Learning to design an antibody against CheX

The target is the chemotaxis protein CheX from a Planctomycetota bacterium: MIPHPFFEKFMASETFDVNMLNPFIKCTKDVFEKMARIQVQREGLKLKSDYLMDGRYSGIIGLAGAGSGSAIISLPDSLARTTVANMLYMEPEELSDDDIEDGVGELINMVAGAAKSSFSDTPFSFDISLPMVLKGVPGKYEVAHKAGVPCFEIKFSCFELGETFILEISIKSNN

The starting antibody Fv, numbered sequentially along each chain, is: VH: EVQLVESGGGLVKPGGSLKLSCAASGFTFSEYQMSWVRQSPEKRLEWVATILAYSSYAYYPDSVKGRFTISRDNAKNTLYLQMSSLRSDDTAIYYCTRDIYIENPMEYWGQGTILTVSS VL: DIVVTQSPKFMSTSAGDRVSITCKARQDVRSFLNWYQQKPGQSPKLLIYRADTRHTGVPDRFTGSGSGTDFTLTISSVQSEDVADYFCQQDYKKPFTFGAGTKLELK

The predicted pose of the binder on its target:
Amino acid sequence: MIPHPFFEKFMASETFDVNMLNPFIKCTKDVFEKMARIQVQREGLKLKSDYLMDGRYSGIIGLAGAGSGSAIISLPDSLARTTVANMLYMEPEELSDDDIEDGVGELINMVAGAAKSSFSDTPFSFDISLPMVLKGVPGKYEVAHKAGVPCFEIKFSCFELGETFILEISIKSNN
Amino acid sequence: EVQLVESGGGLVKPGGSLKLSCAASGFTFSEYQMSWVRQSPEKRLEWVATILAYSSYAYYPDSVKGRFTISRDNAKNTLYLQMSSLRSDDTAIYYCTRDIYIENPMEYWGQGTILTVSS
Amino acid sequence: DIVVTQSPKFMSTSAGDRVSITCKARQDVRSFLNWYQQKPGQSPKLLIYRADTRHTGVPDRFTGSGSGTDFTLTISSVQSEDVADYFCQQDYKKPFTFGAGTKLELK
């Protein structure tokens, strides 16, 4: 399914549906373009059925309020390094491990923070937590989303670099 | 209601130092990136510094890099600009701004505080 | 530095007229071009961001357009309260540079 590219307004709903992902998709594209000068495109979307993380770095941010859940960005090593280097106007080899981790945390913070305004008039409105960043072997570590809450996995491609990354959104309304 | 109130401006001799403050209220300060923008007597606007919300990375134009330091105290809801090695061309009104870098750049501006650098 | 060049410097017009202010960037800034209004004695206020998106509360008579290097702010029917200085700004690449401003006056 391909979301409408100019969807600016959420329908009031107690059930989160795939059309509510549009603010996160837009904000991800905008953050990569503005902060790192990298154009990315949504390549795929599916409902996630396991907890396995497909990336070297996972930036995790909690969502809390009328809506609750998480947003996670997972990047391969090379894309994380290049993206953060661009954000900081540094060469990739100049980055410390801490720079990459902080940059990945900033990426998810900006994506979720920017998307927040699109949910403010819905039962899924939220504030964001401080991010956490996990570094692991792709496919060998897990981050559990709340059981019974859908987790949408959105795959993005960076054509310019030949890389892909994953954004995961899991959110419910707290009745 | 969002409020940004700058203070600390004044008259300083060339080579001097001064620290500006911006008291923020009406929003969750720690969630927002913040900037300083100055306006010269000729009405020219110049971006001076930005500090990010989470990582606190700071960015500067070459005109002030090495002389100015932006910082924030999220516990006090306060943004700072430490200025040193001041020059006459640093004379300006200094505005504090709240931005969401992607959606609402410099959405809210304070009233400004005046720095005059003159012998 | 990505210099942005704003024209005209001054504009004197009548109420109800349509006016346009241009902003040209030396390099591609995509859609990352903002417009600010500064009324006498006041701080700047955001009018338009991302080239064409009106900030909350900005009247429909203000329209932003353009992409890449050429941008325009149009006021479709100038009102007396629109007397102000107008500034464009690119925020695509650091340093985030402003235009020199356009002063709009009514006759």

All structures and mutation effects here come from a model's predictions of the interface, not from measurements.

What happens if the starting design, our template, takes heavy Tyr54Asn, heavy Ser55Thr and light Phe32Ile? The tyrosine lies against target Gly105, Glu106, Asn109 and Pro131, the serine hydrogen-bonds to Glu106, and the phenylalanine covers target Glu33 and Lys34. The design ranks far lower. It cannot be placed reliably on CheX, so the loss of aromatic packing is only a possible explanation.

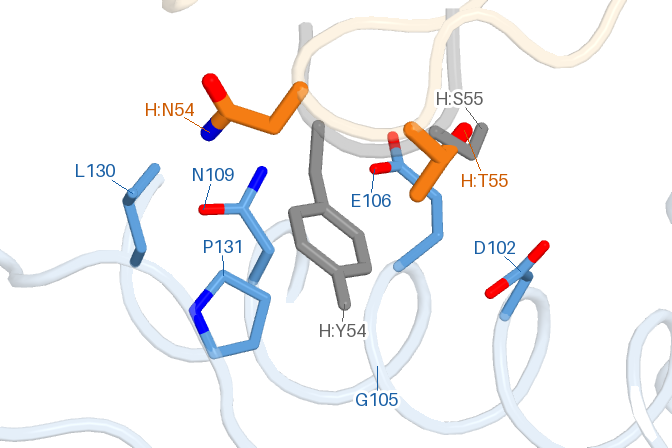
Heavy Tyr54Asn and Ser55Thr near target Glu106 and Pro131, with old side chains gray, new ones orange and target residues blue. In every panel, a dashed line is a polar contact in that particular model; only those that persist from model to model count as bonds in the text.

How do heavy Tyr57Asn, heavy Tyr101Gln and light Asp91Glu fare? Heavy Tyr57 contacts target Leu88 and Asp99, heavy Tyr101 grazes target Lys34 and Met35, and the aspartate pairs with Lys34. Predicted binding is greatly reduced. The salt bridge survives and the glutamine reaches target Ala114, but a hydrogen bond to Asp99's backbone disappears. Polar amides may replace these rings poorly.

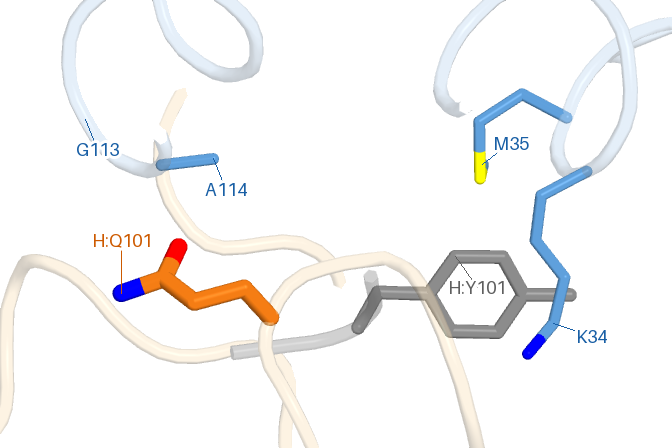
Heavy Tyr101Gln near target Met35 and Ala114.

What about heavy Leu52Ala, Tyr54Phe and Ile102Val? The leucine and tyrosine meet target Glu106, and the isoleucine meets target Asp30 and Val31. This design underperforms badly in silico. Phenylalanine and valine preserve those contacts, while alanine scarcely reaches Glu106, suggesting that heavy position 52 needs bulk.

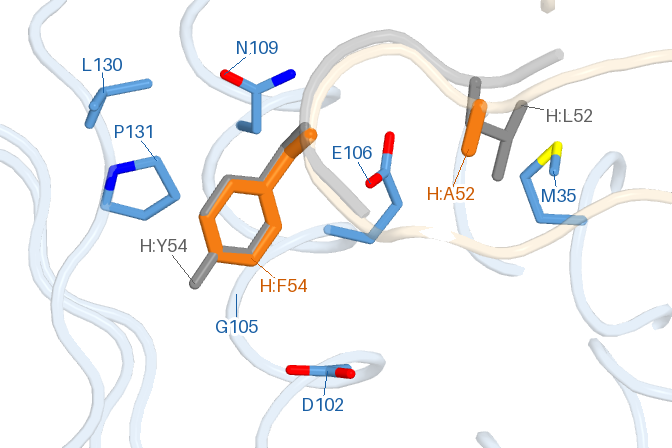
Heavy Tyr54Phe and Leu52Ala around target Glu106.

What follows from light Arg30Lys, Tyr92Lys and Lys94Leu, whose original residues engage target Glu33, Arg37 and Tyr89, respectively? The set is predicted to be very harmful. Leucine stays against Tyr89 without the former hydrogen bond, and the Glu33 salt bridge is gone. Light Lys92 only skims target Arg37, perhaps because both are positive.

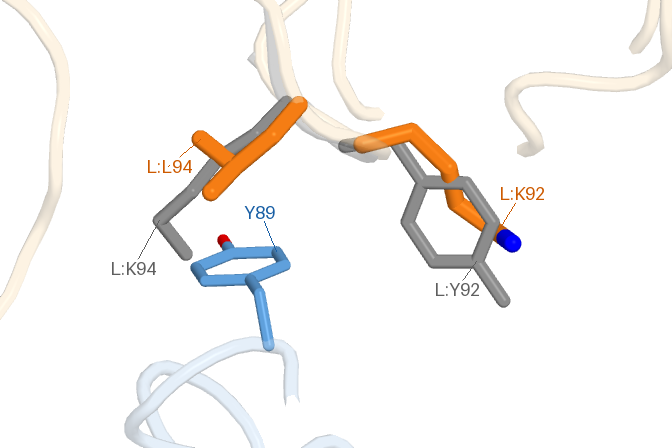
Light Tyr92Lys and Lys94Leu near target Tyr89, with the old binder laid onto the new pose.

How does the template respond to heavy Glu31His and light Arg30Tyr, which replace the salt-bridge partners of target Lys116 and Glu33? Predicted binding drops sharply. No dependable arrangement emerges, though the charge pairs plausibly help orient the antibody.

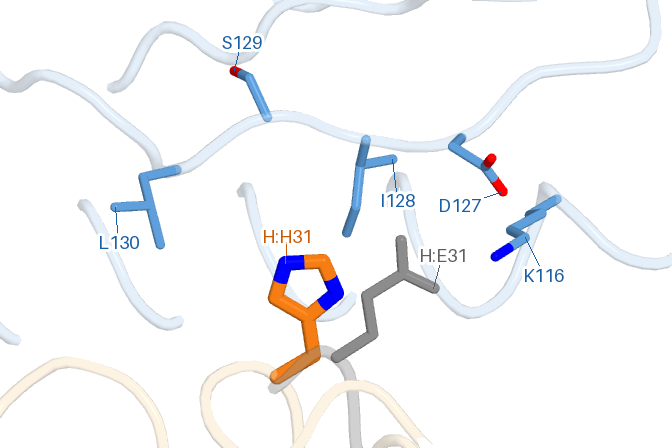
Heavy Glu31His near target Lys116 and Asp127.

Where do heavy Leu52Asn, heavy Tyr59Phe and light Asp91Ser lead? The leucine rests on target Glu106, the tyrosine brushes target Met35, Met87 and Leu88, and the aspartate pairs with target Lys34. The design ranks lower. Phenylalanine meets target Leu88 and Tyr89, but asparagine makes little contact and serine trades the salt bridge for a backbone hydrogen bond to target Arg37. The antibody also sits differently, obscuring the cause.

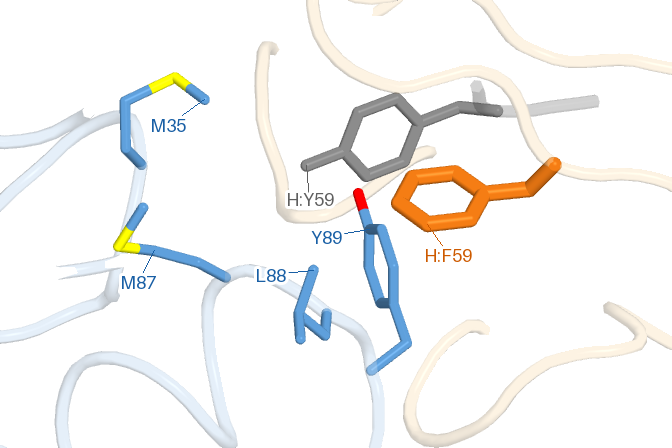
Heavy Tyr59Phe beside target Leu88 and Tyr89.

What of heavy Ile102Gly with light Phe96Leu? The isoleucine leans on target Asp30 and Val31, while the phenylalanine has no consistent partner. The pair outperforms the start in silico and becomes the template. Neither new residue makes much contact, but heavy Ala53 gains a backbone hydrogen bond to target Glu106, and heavy Tyr54 reaches target Asp102. Removing bulk may let neighboring loops settle closer.

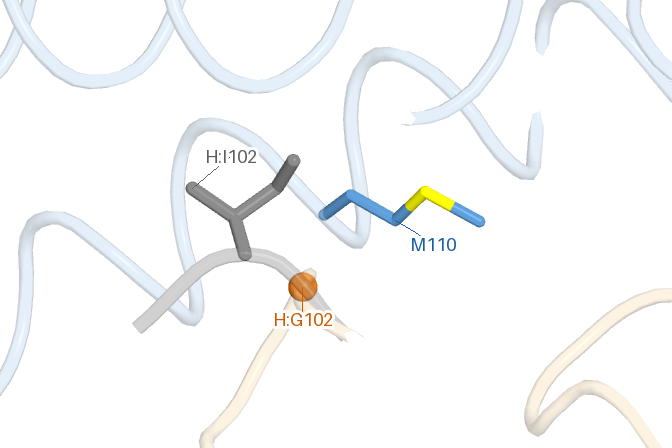
Heavy Ile102Gly near target Met110, with the old binder laid onto the new pose.

What do heavy Leu52Phe, heavy Tyr57Leu and light Lys93Gly do? In this template, the leucine touches target Met35 and Glu106, the tyrosine target Leu88, Asp99 and Asp102, and the lysine target Tyr89. Predicted binding is greatly improved, and all three mutations carry forward. Heavy Phe52 adds target Met87 and Leu88 to its position's contacts, heavy Leu57 keeps the tyrosine's neighbors without its hydrogen bonds, and glycine largely releases Tyr89. The new ring probably fills a hydrophobic patch, although its contribution is not isolated.

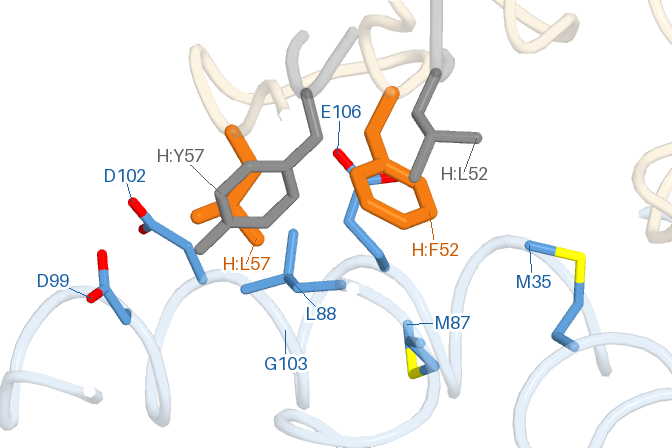
Heavy Tyr57Leu and Leu52Phe near target Met35, Met87, Leu88 and Asp99.

How about heavy Leu57Phe, heavy Glu103Lys and light Lys94Thr? The leucine spans target Leu88, Asp99 and Asp102, the glutamate pairs with target Lys34, and the lysine lies on target Tyr89. Together they are predicted to destabilize the complex severely. Phenylalanine and threonine keep the same partners, but heavy Lys103 turns to target Asp30, near the positive target Lys26. The charge reversal is a likely cost.

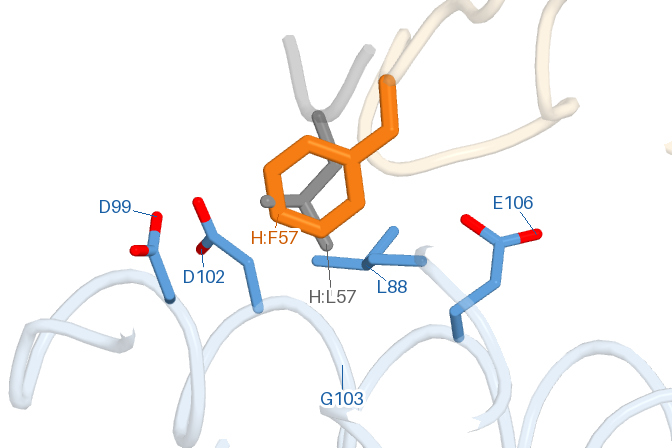
Heavy Leu57Phe beside target Leu88, Asp99 and Asp102.

What if the mutations are heavy Phe52Tyr, heavy Asn104Trp and light Tyr92Trp? The phenylalanine occupies the hydrophobic patch, the asparagine hydrogen-bonds to target Tyr89, and the tyrosine rests on target Arg37. The result ranks much lower. Heavy Tyr52 hydrogen-bonds to target Met87's backbone but leaves Leu88, heavy Trp104 loses the Tyr89 bond, and the antibody shifts. The added bulk may not fit.

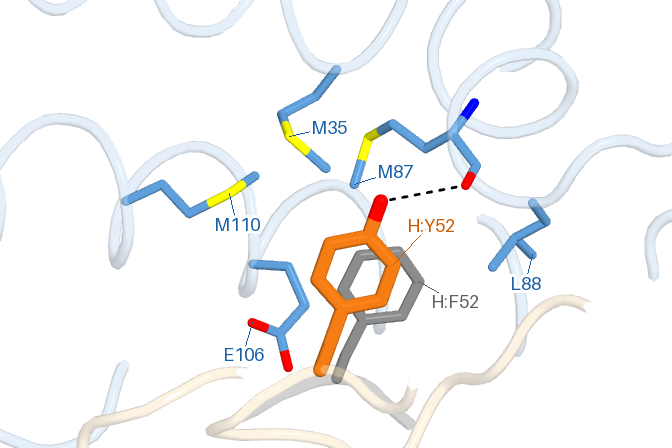
Heavy Phe52Tyr among target Met35, Met87 and Met110.

What comes of heavy Phe52Trp, light Arg30Lys and light Phe32Ala? Besides the ring in the patch, these replace target Glu33's charge partner and a ring covering target Glu33, Lys34 and Arg37. The design underperforms by a wide margin in silico. Tryptophan reaches target Gly103 but misses Met35, and both new light residues lose steady contact. Either chain could account for the decline.

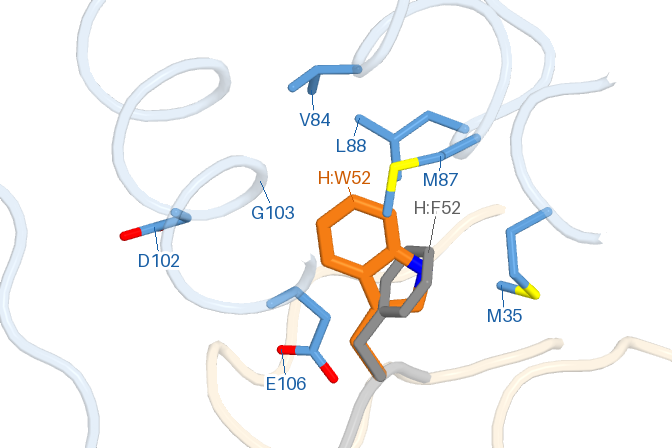
Heavy Phe52Trp near target Met87, Leu88 and Gly103.

How do heavy Gln33Ile, heavy Tyr101Leu and light Asp91Trp compare? The glutamine grazes target Met35, the tyrosine bonds to target Asn109 and covers Met110, Gly113 and Ala114, and the aspartate's backbone bonds to target Tyr89. Predicted binding is reduced. Isoleucine and tryptophan add packing on target Met35 and Lys34, but leucine retains only Met110, and the salt bridge to target Glu33 breaks. Those losses may outweigh the gains.

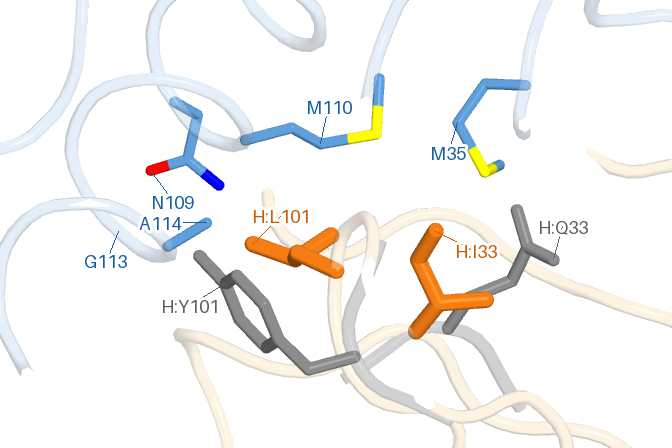
Heavy Tyr101Leu and Gln33Ile near target Met35 and Met110.

What happens with heavy Phe52Leu, light Tyr92Leu and light Leu96Ile, at positions touching the hydrophobic patch, target Arg37 and target Tyr89, respectively? The combination is predicted to be harmful. The Arg37 contacts persist, but heavy Leu52 loses target Met35 and Met87, and light Ile96 leaves Tyr89. This fits a preference for phenylalanine in the patch without proving it.

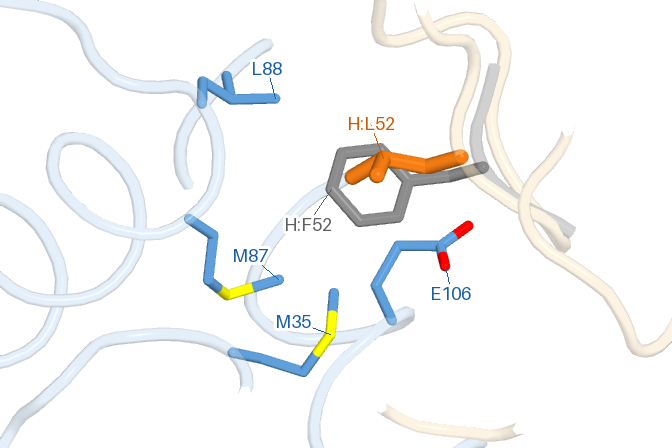
Heavy Phe52Leu near target Met35, Met87 and Leu88.

Where does a design with heavy Tyr54Asn, heavy Ala58Lys and light Phe32Trp rank? The tyrosine covers target Gly105, Glu106 and Pro131, the alanine brushes target Leu88, and the phenylalanine spans target Glu33, Lys34 and Arg37. It falls far below the template. Lysine and tryptophan keep their predecessors' contacts, but asparagine gives up the ring's packing for target Asp102, and heavy Ser55 loses its hydrogen bonds to Glu106. The ring may brace this loop.

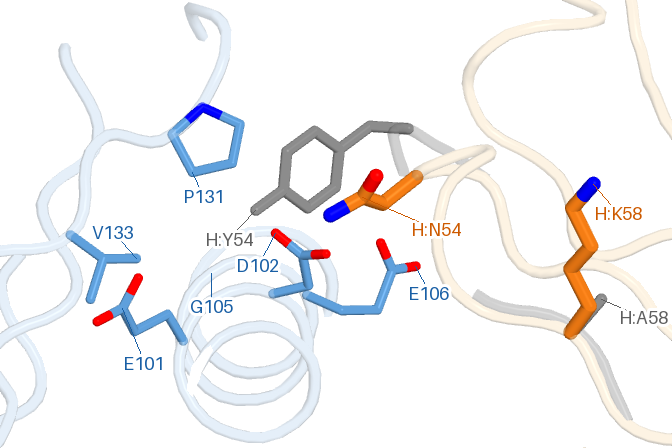
Heavy Tyr54Asn and Ala58Lys with target Asp102, Glu106 and Pro131.

What is the effect of heavy Tyr101Ile, heavy Gly102Ala and light Gly93Ala? The tyrosine lies along the target helix from Asn109 to Ala114, while both glycines make only glancing contact. Predicted binding is essentially unchanged, and the template stays. Isoleucine hardly reaches the helix, but heavy Ala102 settles on target Met110. That may compensate, or the tyrosine may matter less than its contacts suggest.

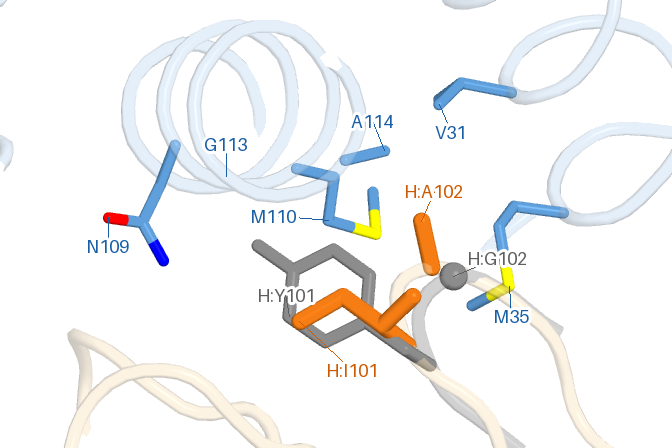
Heavy Tyr101Ile and Gly102Ala near target Met110, Gly113 and Ala114.

What results from heavy Ala53Thr, heavy Pro105Val and light Asp91Glu? The alanine just reaches target Glu106 and Asn109, the proline has no regular target partner, and the aspartate's backbone bonds to target Tyr89. The design ranks higher and becomes the template. Threonine hydrogen-bonds to Glu106 and Asn109, while contacts at the other positions are unchanged. Its hydroxyl is the likeliest contributor, though valine could affect loop shape.

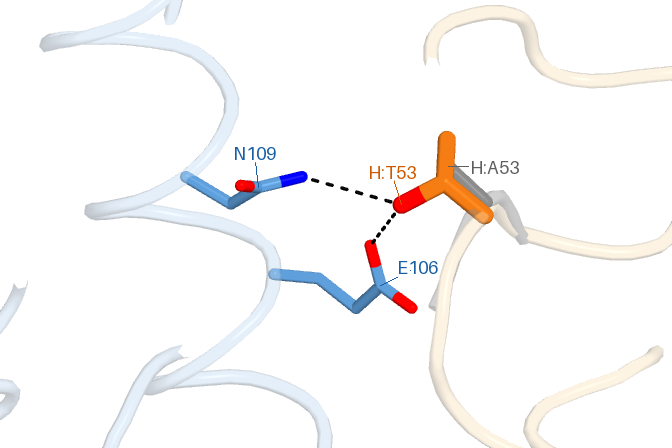
Heavy Ala53Thr beside target Glu106 and Asn109.

That design is the best overall and ranks far above the start. It carries heavy Leu52Phe, Ala53Thr, Tyr57Leu, Ile102Gly and Pro105Val, with light Asp91Glu, Lys93Gly and Phe96Leu.

Its sequence is: VH: EVQLVESGGGLVKPGGSLKLSCAASGFTFSEYQMSWVRQSPEKRLEWVATIFTYSSLAYYPDSVKGRFTISRDNAKNTLYLQMSSLRSDDTAIYYCTRDIYGENVMEYWGQGTILTVSS VL: DIVVTQSPKFMSTSAGDRVSITCKARQDVRSFLNWYQQKPGQSPKLLIYRADTRHTGVPDRFTGSGSGTDFTLTISSVQSEDVADYFCQQEYGKPLTFGAGTKLELK

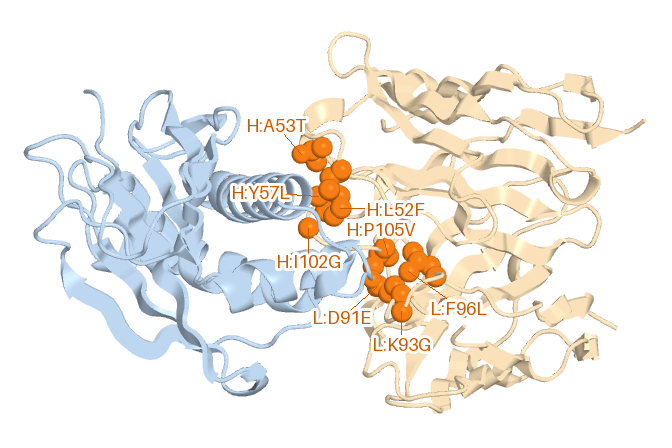
The final complex, with the target pale blue, the binder pale orange and side chains that differ from the start as orange spheres.

Against CheX, the predictions favor an interface built around the heavy chain's second binding loop, although grouped mutations leave individual preferences tentative. Heavy Phe52 suits the hydrophobic patch of target Met35, Met87 and Leu88, with heavy Leu57 alongside. Small hydroxyl side chains at heavy 53 and 55 bond to target Glu106, and a ring at heavy 54 reaches target Pro131. In the third heavy loop, glycine or alanine suits position 102, while position 101 allows some variation.

The predictions also favor complementary charges: heavy Glu31 with target Lys116, heavy Glu103 with target Lys34, and light Arg30 with target Glu33. Light Phe32 and Tyr92 supply aromatic packing around target Arg37, and light Lys94 and Leu96 meet target Tyr89. The changes to avoid are those seen in lower-ranking designs: breaking these charge pairs, even by swapping arginine for lysine, removing the rings at heavy 54 or light 32, and making heavy 52 smaller or larger than phenylalanine.